Side-chain changes in a nanobody against a Pedobacter HTH protein

The target is an HTH cro/C1-type domain-containing protein from Pedobacter africanus, possibly just one domain of it: MKQNIKFMKLTPGEKFALLRKLNGKSLEEIAAYLKMEVSAYLRLEEDFVYPSNLQIERIGYFYGLSYEEVMTVGEGDCY

The binder starts as this nanobody (VHH): QVQLVESGGGLVQAGGSLRLSCAASGSTSGILNTGWYRQAPGKQRELVATIFPAGGTLYADSVKGRFTISRDNAKNTVYLQMNSLKPEDTAVYYCRHKQDRDGGLAEYWGQGTQVTVSS

Predicted starting complex, target first:
């Protein structure tokens, strides 16, 4: 049984920023998809606001990733 | 409606190379990413590499520096170049497309291709 807190290499915001860069998307594009103000979305990328599970899932859908796939972005240790 | 066909698997000695291909046919617009997954007997299916439409790539640490994912858009084909193969790389390799359909994710998998690395 795994109860361990895993130290992540990237914060959630860093994962979102990386995905956006890898996909060639603007802040405006992802914010519009999420129906958020650009400034509100940017706070997620800057880690001023911790994302809800639903936000992680919806951001994932924009890039074609499940929740779990988003959380493994930049970690390199999956499986 | 997309069909994926993997090819290029086989038996290879440790240290050898293989190139897997994932050819897509059908309606290929709207692809959000393509990934290669593998599943060894008794283990969970695991992500190996992902490529996004703008060319960005992500790799599992276990394959970084040895495997390269690439895409030929003219052929609707995604490749996995596997170098310096190890017995631990033995698995069935699957490609997967994610595609946006009416605000939801459509997910298409190939049939898988066996890779066996002998020591």
């Amino acid at each position: 049984m795994k109860q361990n807190i895993k130290f992540m290499k990237l914060t959630p915001g860093e994962k979102f920023a990386l995905l956006r860069k890898l996909n060639g998307k603007s802040l405006e594009e992802i914010a519009a998809y999420l129906k958020m103000e650009v400034s509100a979305y940017l706070r997620l990328e800057e880690d001023f606001v911790y994302p809800s599970n639903l936000q992680i899932e919806r951001i994932g859908y924009f890039y074609g990733l499940s929740y779990e796939e988003v959380m493994t972005v930049g970690e390199g240790d999956c499986y | 409606q997309v069909q994926l066909v993997e090819s290029g698997g086989g038996l290879v000695q440790a240290g050898g190379s293989l190139r897997l291909s994932c050819a897509a046919s059908g309606s290929t617009s709207g692809i959000l990413n393509t990934g290669w997954y593998r599943q060894a007997p008794g283990k969970q299916r695991e992500l190996v590499a992902t490529i996004f439409p703008a060319g960005g790539t992500l790799y599992a640490d276990s394959v970084k520096g040895r495997f390269t994912i690439s895409r030929d858009n003219a052929k609707n084909t995604v490749y996995l170049q596997m170098n310096s193969l190890k017995p631990e790389d033995t698995a069935v390799y699957y490609c997967r497309h994610k595609q946006d359909r009416d605000g939801g994710l459509a997910e298409y998998w190939g049939q898988g291709t066996q890779v066996t690395v002998s020591s």

The site combines helical target residues, including Leu22, Asn23, Tyr61, Phe62, Tyr63 and Glu69, with loop residues such as Lys9, Gly64 and Gly76. At the start, the binder's CDR1 lies against Tyr63 and Gly64, CDR2 covers Leu22 and Asn23, and CDR3 reaches Tyr61, Gly64 and Glu69. The framework also takes part, with binder Asp61 pairing with target Lys9.

Numbering runs sequentially along each chain and follows no antibody scheme. Every structure and binding outcome here comes from computation, not experiment. Each step is compared with the working design, meaning the best one so far.

Step 1. Gly56Met and Thr57Val, made together in CDR2, give a large predicted loss. Both original residues only graze target Leu22, yet the variant cannot be placed on the target with confidence. The loop may need glycine's small size or flexibility, but the paired change leaves the responsible substitution unknown.

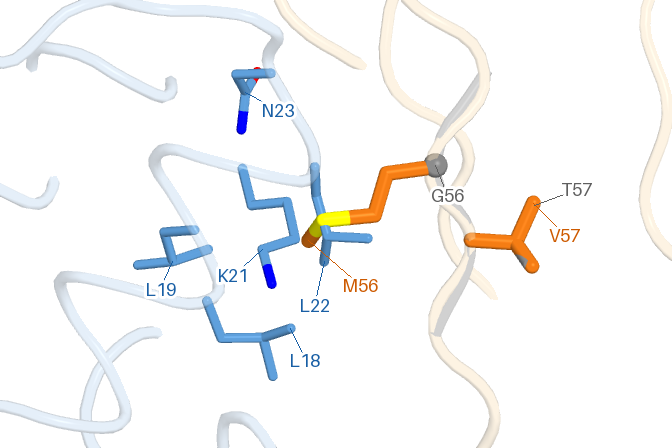
Gly56Met and Thr57Val are laid onto the earlier pose, with old side chains in gray, new ones in orange, and target residues including Leu22 and Asn23 in blue. Each close-up shows one of several predicted models, with close polar atoms joined by dashes; the text follows the consensus of the predictions, so the two can differ.

Step 2. Leu32Lys in CDR1 scores above the working design. Leucine rests against target Tyr63 and Gly64, and lysine keeps that packing while adding a hydrogen bond to the backbone of target Phe62. Its long carbon chain probably stands in for leucine, leaving the amine to reach a carbonyl near the end of the helix. Lys32 is carried forward.

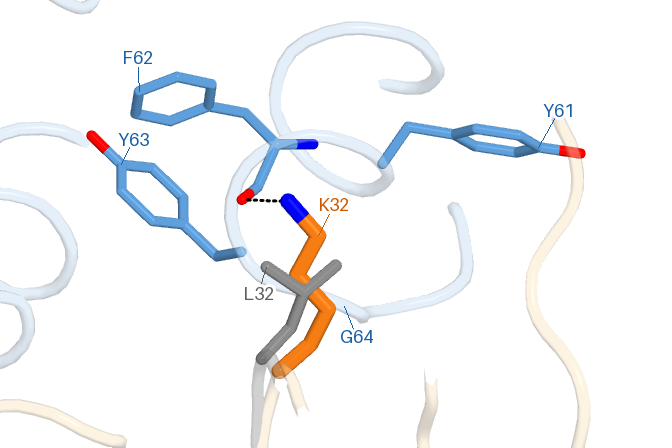
Leu32Lys is shown beside target Tyr61, Phe62, Tyr63 and Gly64.

Step 3. Gly56Leu in CDR2 ranks far worse. In the working design, the glycine backbone hydrogen-bonds to the backbone of target Leu22, whereas the leucine variant has no dependable pose. Such a close approach of main chains probably leaves little room for a bulky side chain, which would also fit the methionine result in step 1.

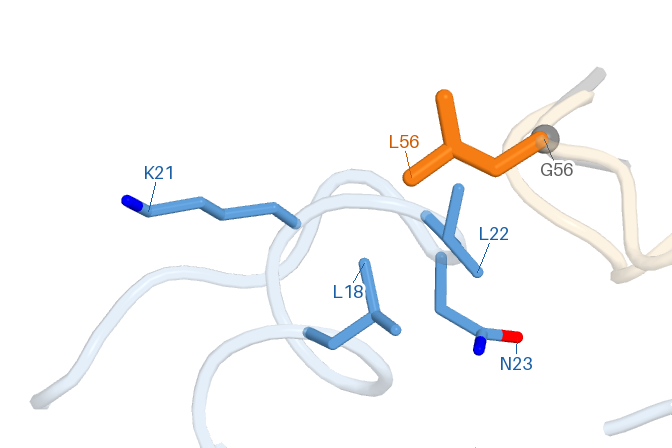
Gly56Leu is overlaid on the earlier pose near target Lys21, Leu22 and Asn23.

Step 4. Lys98Ser in CDR3 is predicted to diminish binding sharply. Serine retains the hydrogen bond to the backbone of target Gly64 and packs there, but it cannot replace lysine's salt bridge to target Glu69. The binder also shifts, so that its Thr50 and Leu58 leave target Tyr79 and its Asp61 parts from target Lys9. The charge pair with Glu69 may therefore help set the whole orientation.

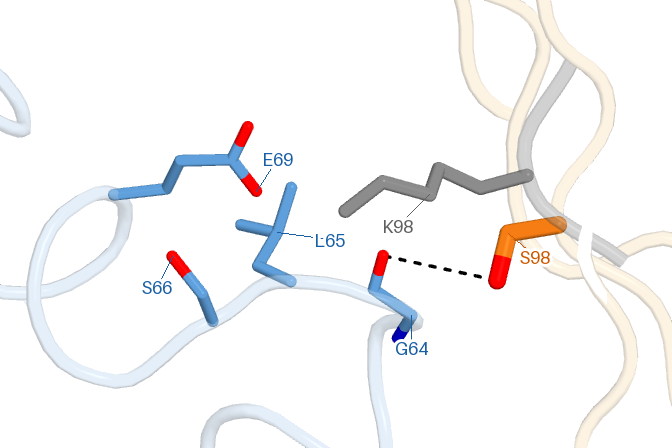
Lys98Ser appears with target Gly64, Leu65, Ser66 and Glu69.

Step 5. Ser29Asp and Thr34Ser, both in CDR1, bring a predicted gain. Neither position holds a lasting contact with the target before or after, and binder Thr50 actually loses its packing against target Tyr79. The contacts do not explain the gain, and neither substitution can be credited alone. Both join the working design.

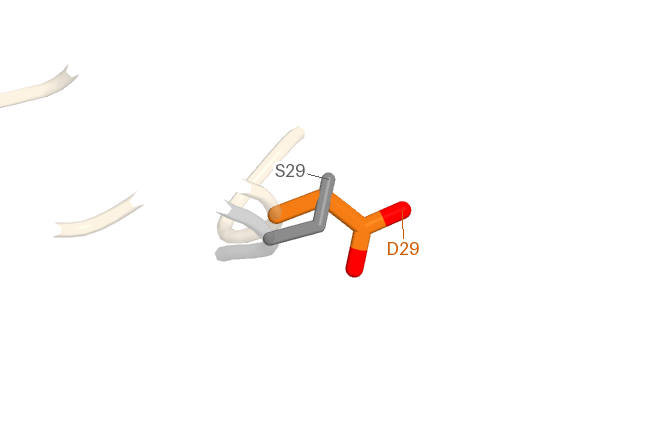
Ser29Asp is shown with no target residue near enough to draw.

Step 6. Gly104Arg with Leu105Phe in CDR3 is computed to be strongly unfavorable. Beforehand, the Gly104 backbone hydrogen-bonds to target Tyr61, and Leu105 sits against target Tyr61 and Gly64. Afterward, no reliable complex emerges. Enlarging both neighbors may crowd this patch, though either change could be the main cause.

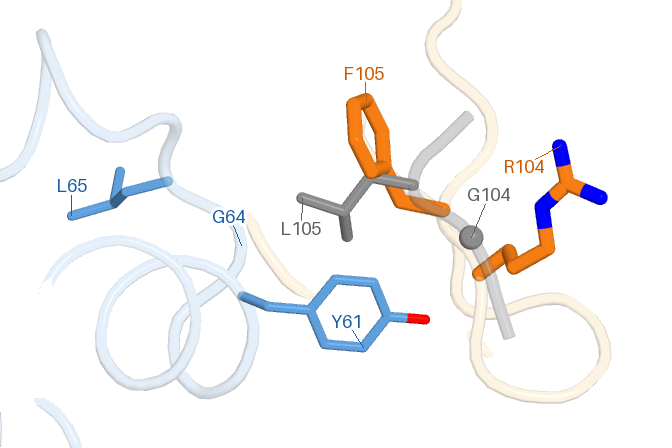
Gly104Arg and Leu105Phe are laid onto the earlier pose by target Tyr61, Gly64 and Leu65.

Step 7. Asn33Leu in CDR1 scores far below the working design. Asparagine hydrogen-bonds to the backbone of target Tyr63 and Gly64, and with leucine the binder's placement becomes uncertain. Leucine is similar in size but has no polar side-chain atoms, so it would probably cover those backbone groups without satisfying them.

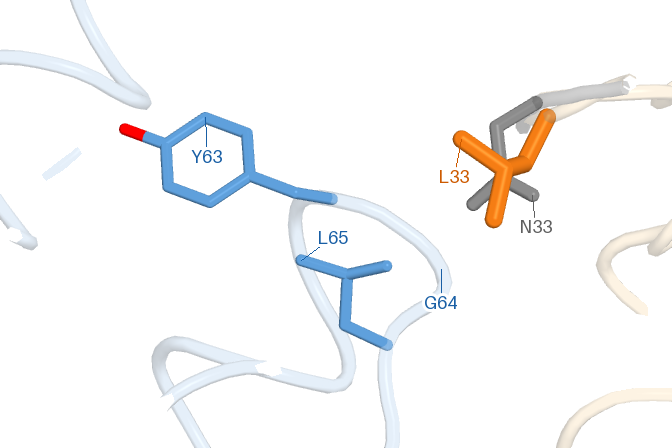
Asn33Leu is superimposed on the earlier pose beside target Tyr63, Gly64 and Leu65.

Step 8. Phe52Leu in CDR2 produces a large predicted loss. The phenyl ring lies against target Leu22 and Asn23, while the leucine variant finds no convincing pose. Hydrophobic character alone seems insufficient here, and the ring's breadth and flat shape may be what this surface needs.

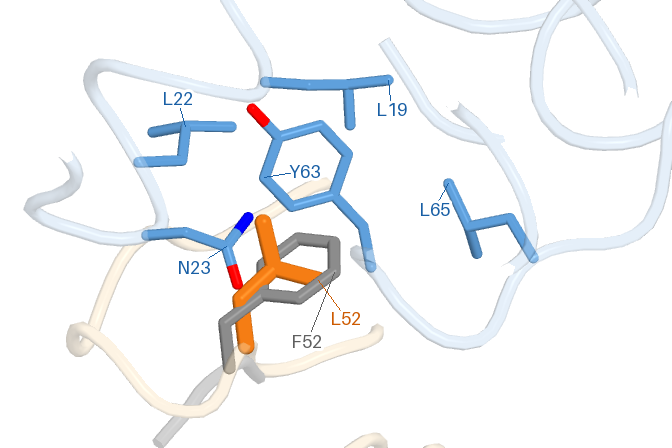
Phe52Leu is placed on the earlier pose among target Leu19, Leu22, Asn23 and Tyr63.

Step 9. Lys32Leu in CDR1 together with Pro53Ile in CDR2 ranks far worse. Lys32 bonds to the backbone of target Phe62 and packs against Gly64, and Pro53 only brushes target Asn23. The variant has no trustworthy placement. Since the starting design docks with Leu32, suspicion falls on losing a proline that may shape CDR2, but that substitution is not isolated.

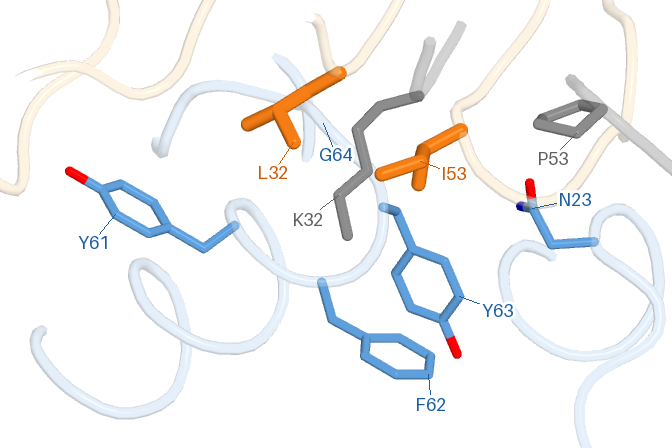
Lys32Leu and Pro53Ile are shown with target Asn23, Phe62, Tyr63 and Gly64.

Step 10. Gly104Thr in CDR3 is predicted to boost binding. The backbone hydrogen bond to target Tyr61 is present with either residue, so no new contact accounts for the gain. Threonine allows fewer backbone conformations than glycine and might steady the loop. The result also shows that this position can accept a side chain, which step 6 leaves open. Thr104 is kept.

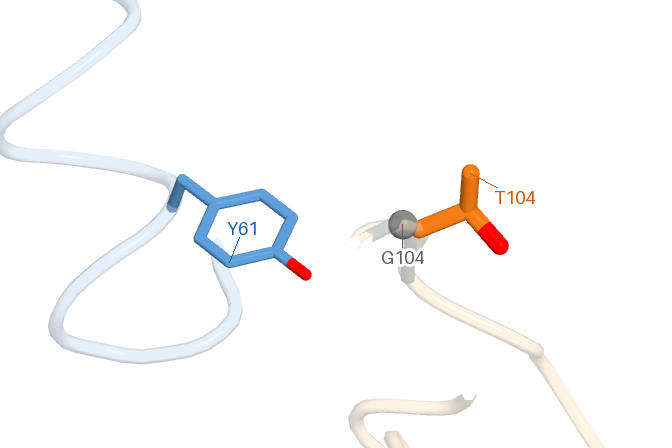
Gly104Thr is shown next to target Tyr61.

Step 11. Lys98Ser, now made in the updated working design, is computed to be highly unfavorable. Lysine still links to target Glu69 and the Gly64 backbone, and this time the serine variant has no credible pose. The substitutions gained since step 4 apparently cannot make up for the missing salt bridge.

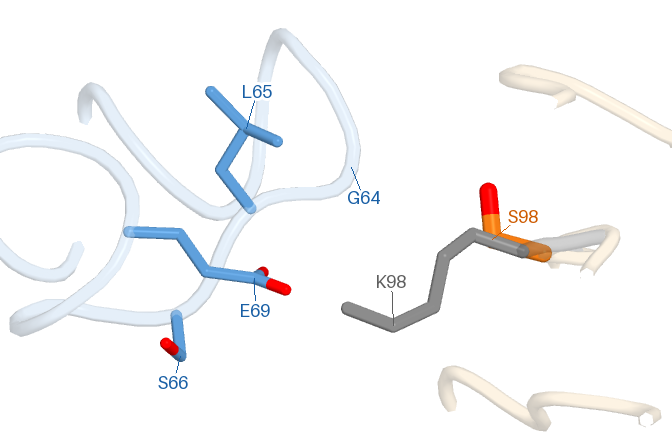
Lys98Ser is overlaid on the earlier pose near target Gly64 and Glu69.

Step 12. Ala106Val in CDR3 ranks about level with the working design. Neither alanine nor valine stays in contact with the target, so the added bulk probably lies outside the interface. Ala106 remains.

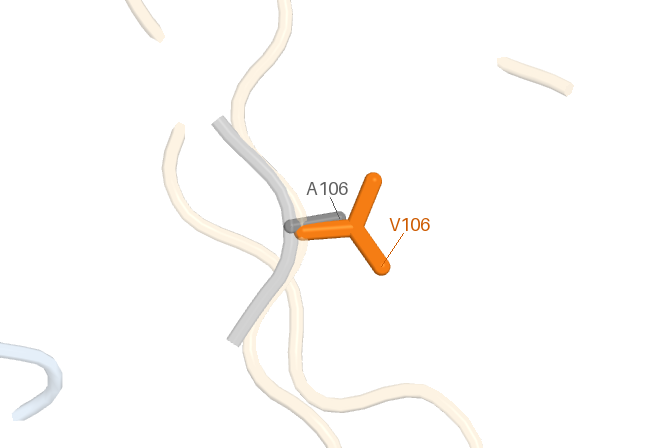
Ala106Val is shown with no target residue within drawing range.

Step 13. Gly30Asn in CDR1, combined with Ala106Val in CDR3, leaves predicted binding essentially unchanged. Neither position engages the target steadily, with the old residues or the new. Given that valine alone is neutral, asparagine appears to be tolerated too. Neither is adopted.

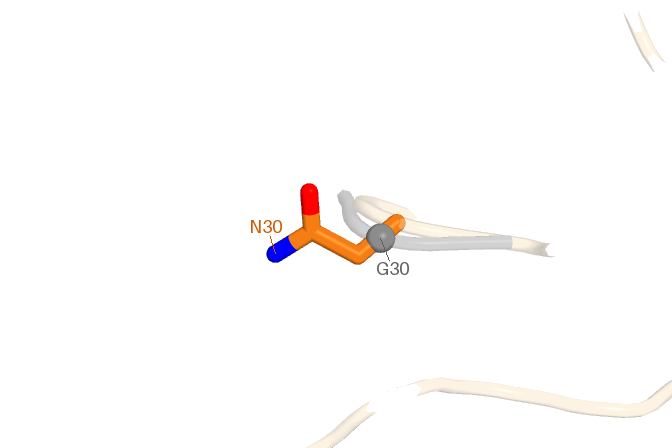
Gly30Asn appears without target residues, as none is close enough to draw.

Step 14. Asn33Asp in CDR1 leads to a large predicted loss. Asparagine bonds to the backbone of target Tyr63 and Gly64, but the aspartate variant cannot be docked reliably despite its nearly identical shape. Aspartate lacks the amide NH2 and adds a negative charge. Taken with the leucine result, this suggests that the target's backbone carbonyls need a hydrogen-bond donor here.

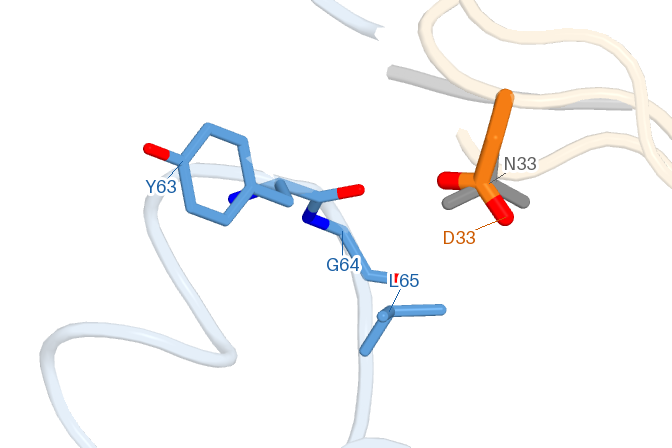
Asn33Asp is laid onto the earlier pose against target Tyr63, Gly64 and Leu65.

Step 15. Lys32Met in CDR1 scores below the working design. Methionine preserves the packing against target Gly64 but gives up the hydrogen bond to the Phe62 backbone. Because it resembles lysine in being long and unbranched, the comparison points to the amine as the useful feature.

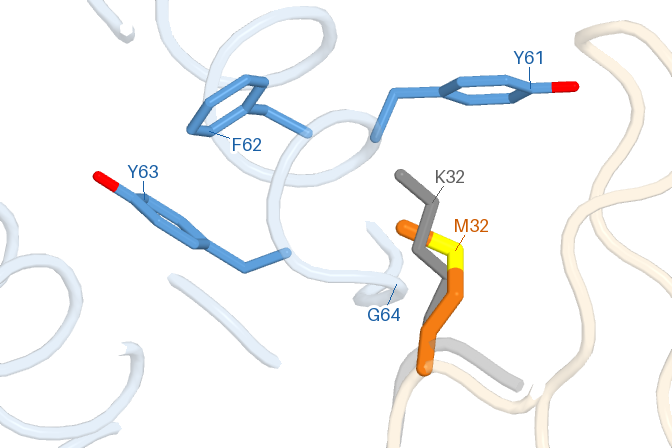
Lys32Met is shown alongside target Phe62, Tyr63 and Gly64.

Step 16. Lys32Leu, this time on its own, ranks worse. Leucine packs against target Tyr63 and Gly64 but makes no bond to Phe62. Contacts do appear elsewhere: binder Tyr37 hydrogen-bonds to target Glu69, binder Leu58 meets target Val73, and the binder's Leu105 backbone bonds to target Tyr61. They evidently do not compensate, and Lys32 stays. The loss is milder than in step 9, which supports a role for Pro53Ile there.

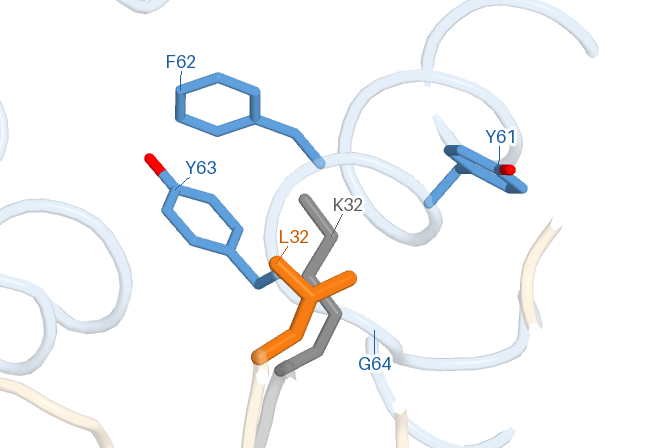
Lys32Leu is shown facing target Tyr61, Phe62, Tyr63 and Gly64.

Step 17. Lys98Arg and Leu105Ile, both in CDR3, are together predicted to diminish binding. Arginine keeps the salt bridge to target Glu69 and the bond to the Gly64 backbone, and isoleucine still lies against target Tyr61 and Gly64. The unchanged contacts offer no explanation. The wider guanidinium group or isoleucine's branching near the backbone may fit less well, but their effects cannot be separated.

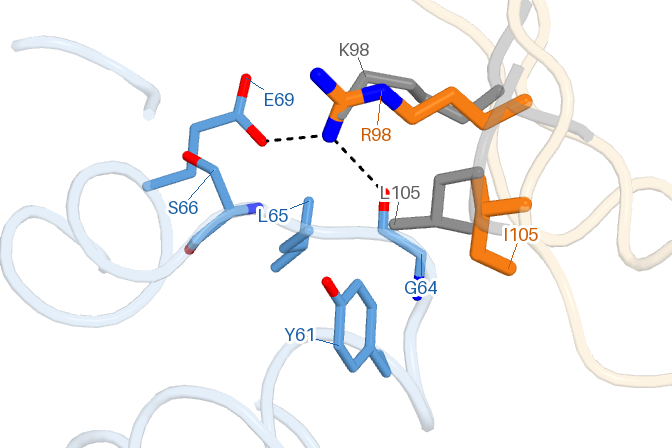
Lys98Arg and Leu105Ile appear with target Tyr61, Gly64 and Glu69.

Step 18. Phe52Glu in CDR2 scores far below the working design. The ring that covers target Leu22 and Asn23 is gone, and no well-defined complex is predicted. Burying a carboxylate against a leucine is generally costly, but since Phe52Leu also fares badly, loss of the ring is the likelier shared cause.

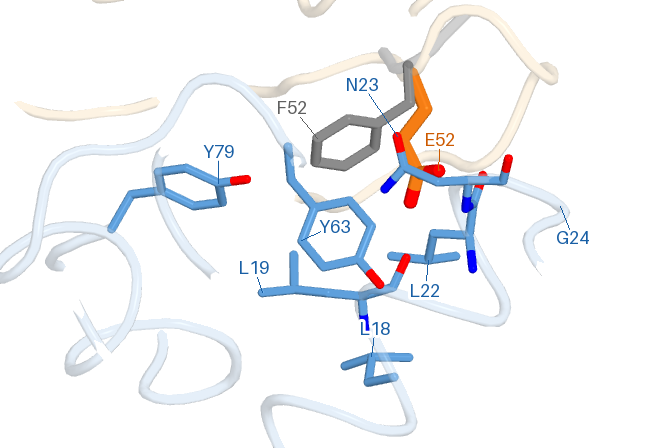
Phe52Glu is superimposed on the earlier pose near target Leu19, Leu22, Asn23 and Tyr63.

The best design overall is the one from step 10, carrying Ser29Asp, Leu32Lys, Thr34Ser and Gly104Thr. It ranks far better than the start, and its interface is predicted with moderate confidence.

Its sequence is: QVQLVESGGGLVQAGGSLRLSCAASGSTDGIKNSGWYRQAPGKQRELVATIFPAGGTLYADSVKGRFTISRDNAKNTVYLQMNSLKPEDTAVYYCRHKQDRDGTLAEYWGQGTQVTVSS

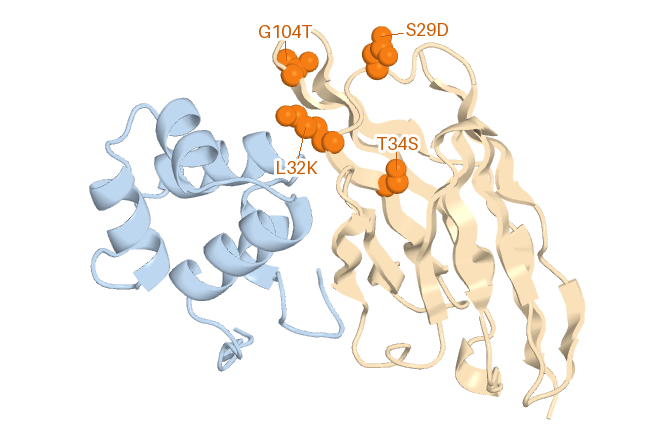
The whole final complex is shown with the target in pale blue, the binder in pale orange, and side chains that differ from the start as orange spheres.

The predictions favor a binder that offers hydrogen-bond donors to the target backbone from Phe62 to Gly64, where a helix gives way to a loop. On the binder, that means lysine at 32 over leucine or methionine, and asparagine at 33 over leucine or aspartate. Lysine is also preferred at 98, where it reaches the same stretch and joins binder Arg96 in pairing with target Glu69. Serine there is very costly, and arginine is tested only within an unfavorable pair.

At target Leu22 and Asn23, the predictions favor the binder's aromatic Phe52 and tiny Gly56, with weaker evidence for keeping Pro53. At target Tyr61, they favor binder Thr104 beside Leu105, although replacements for that leucine are never tested alone. Binder Asp29 and Ser34 help as a pair for no visible reason, while the changes tried at 30 and 106 make little difference. For predicted binding, the main things to avoid are removing the donors aimed at the target backbone, breaking the salt bridge from Lys98, giving up the ring at 52 and adding bulk at 56.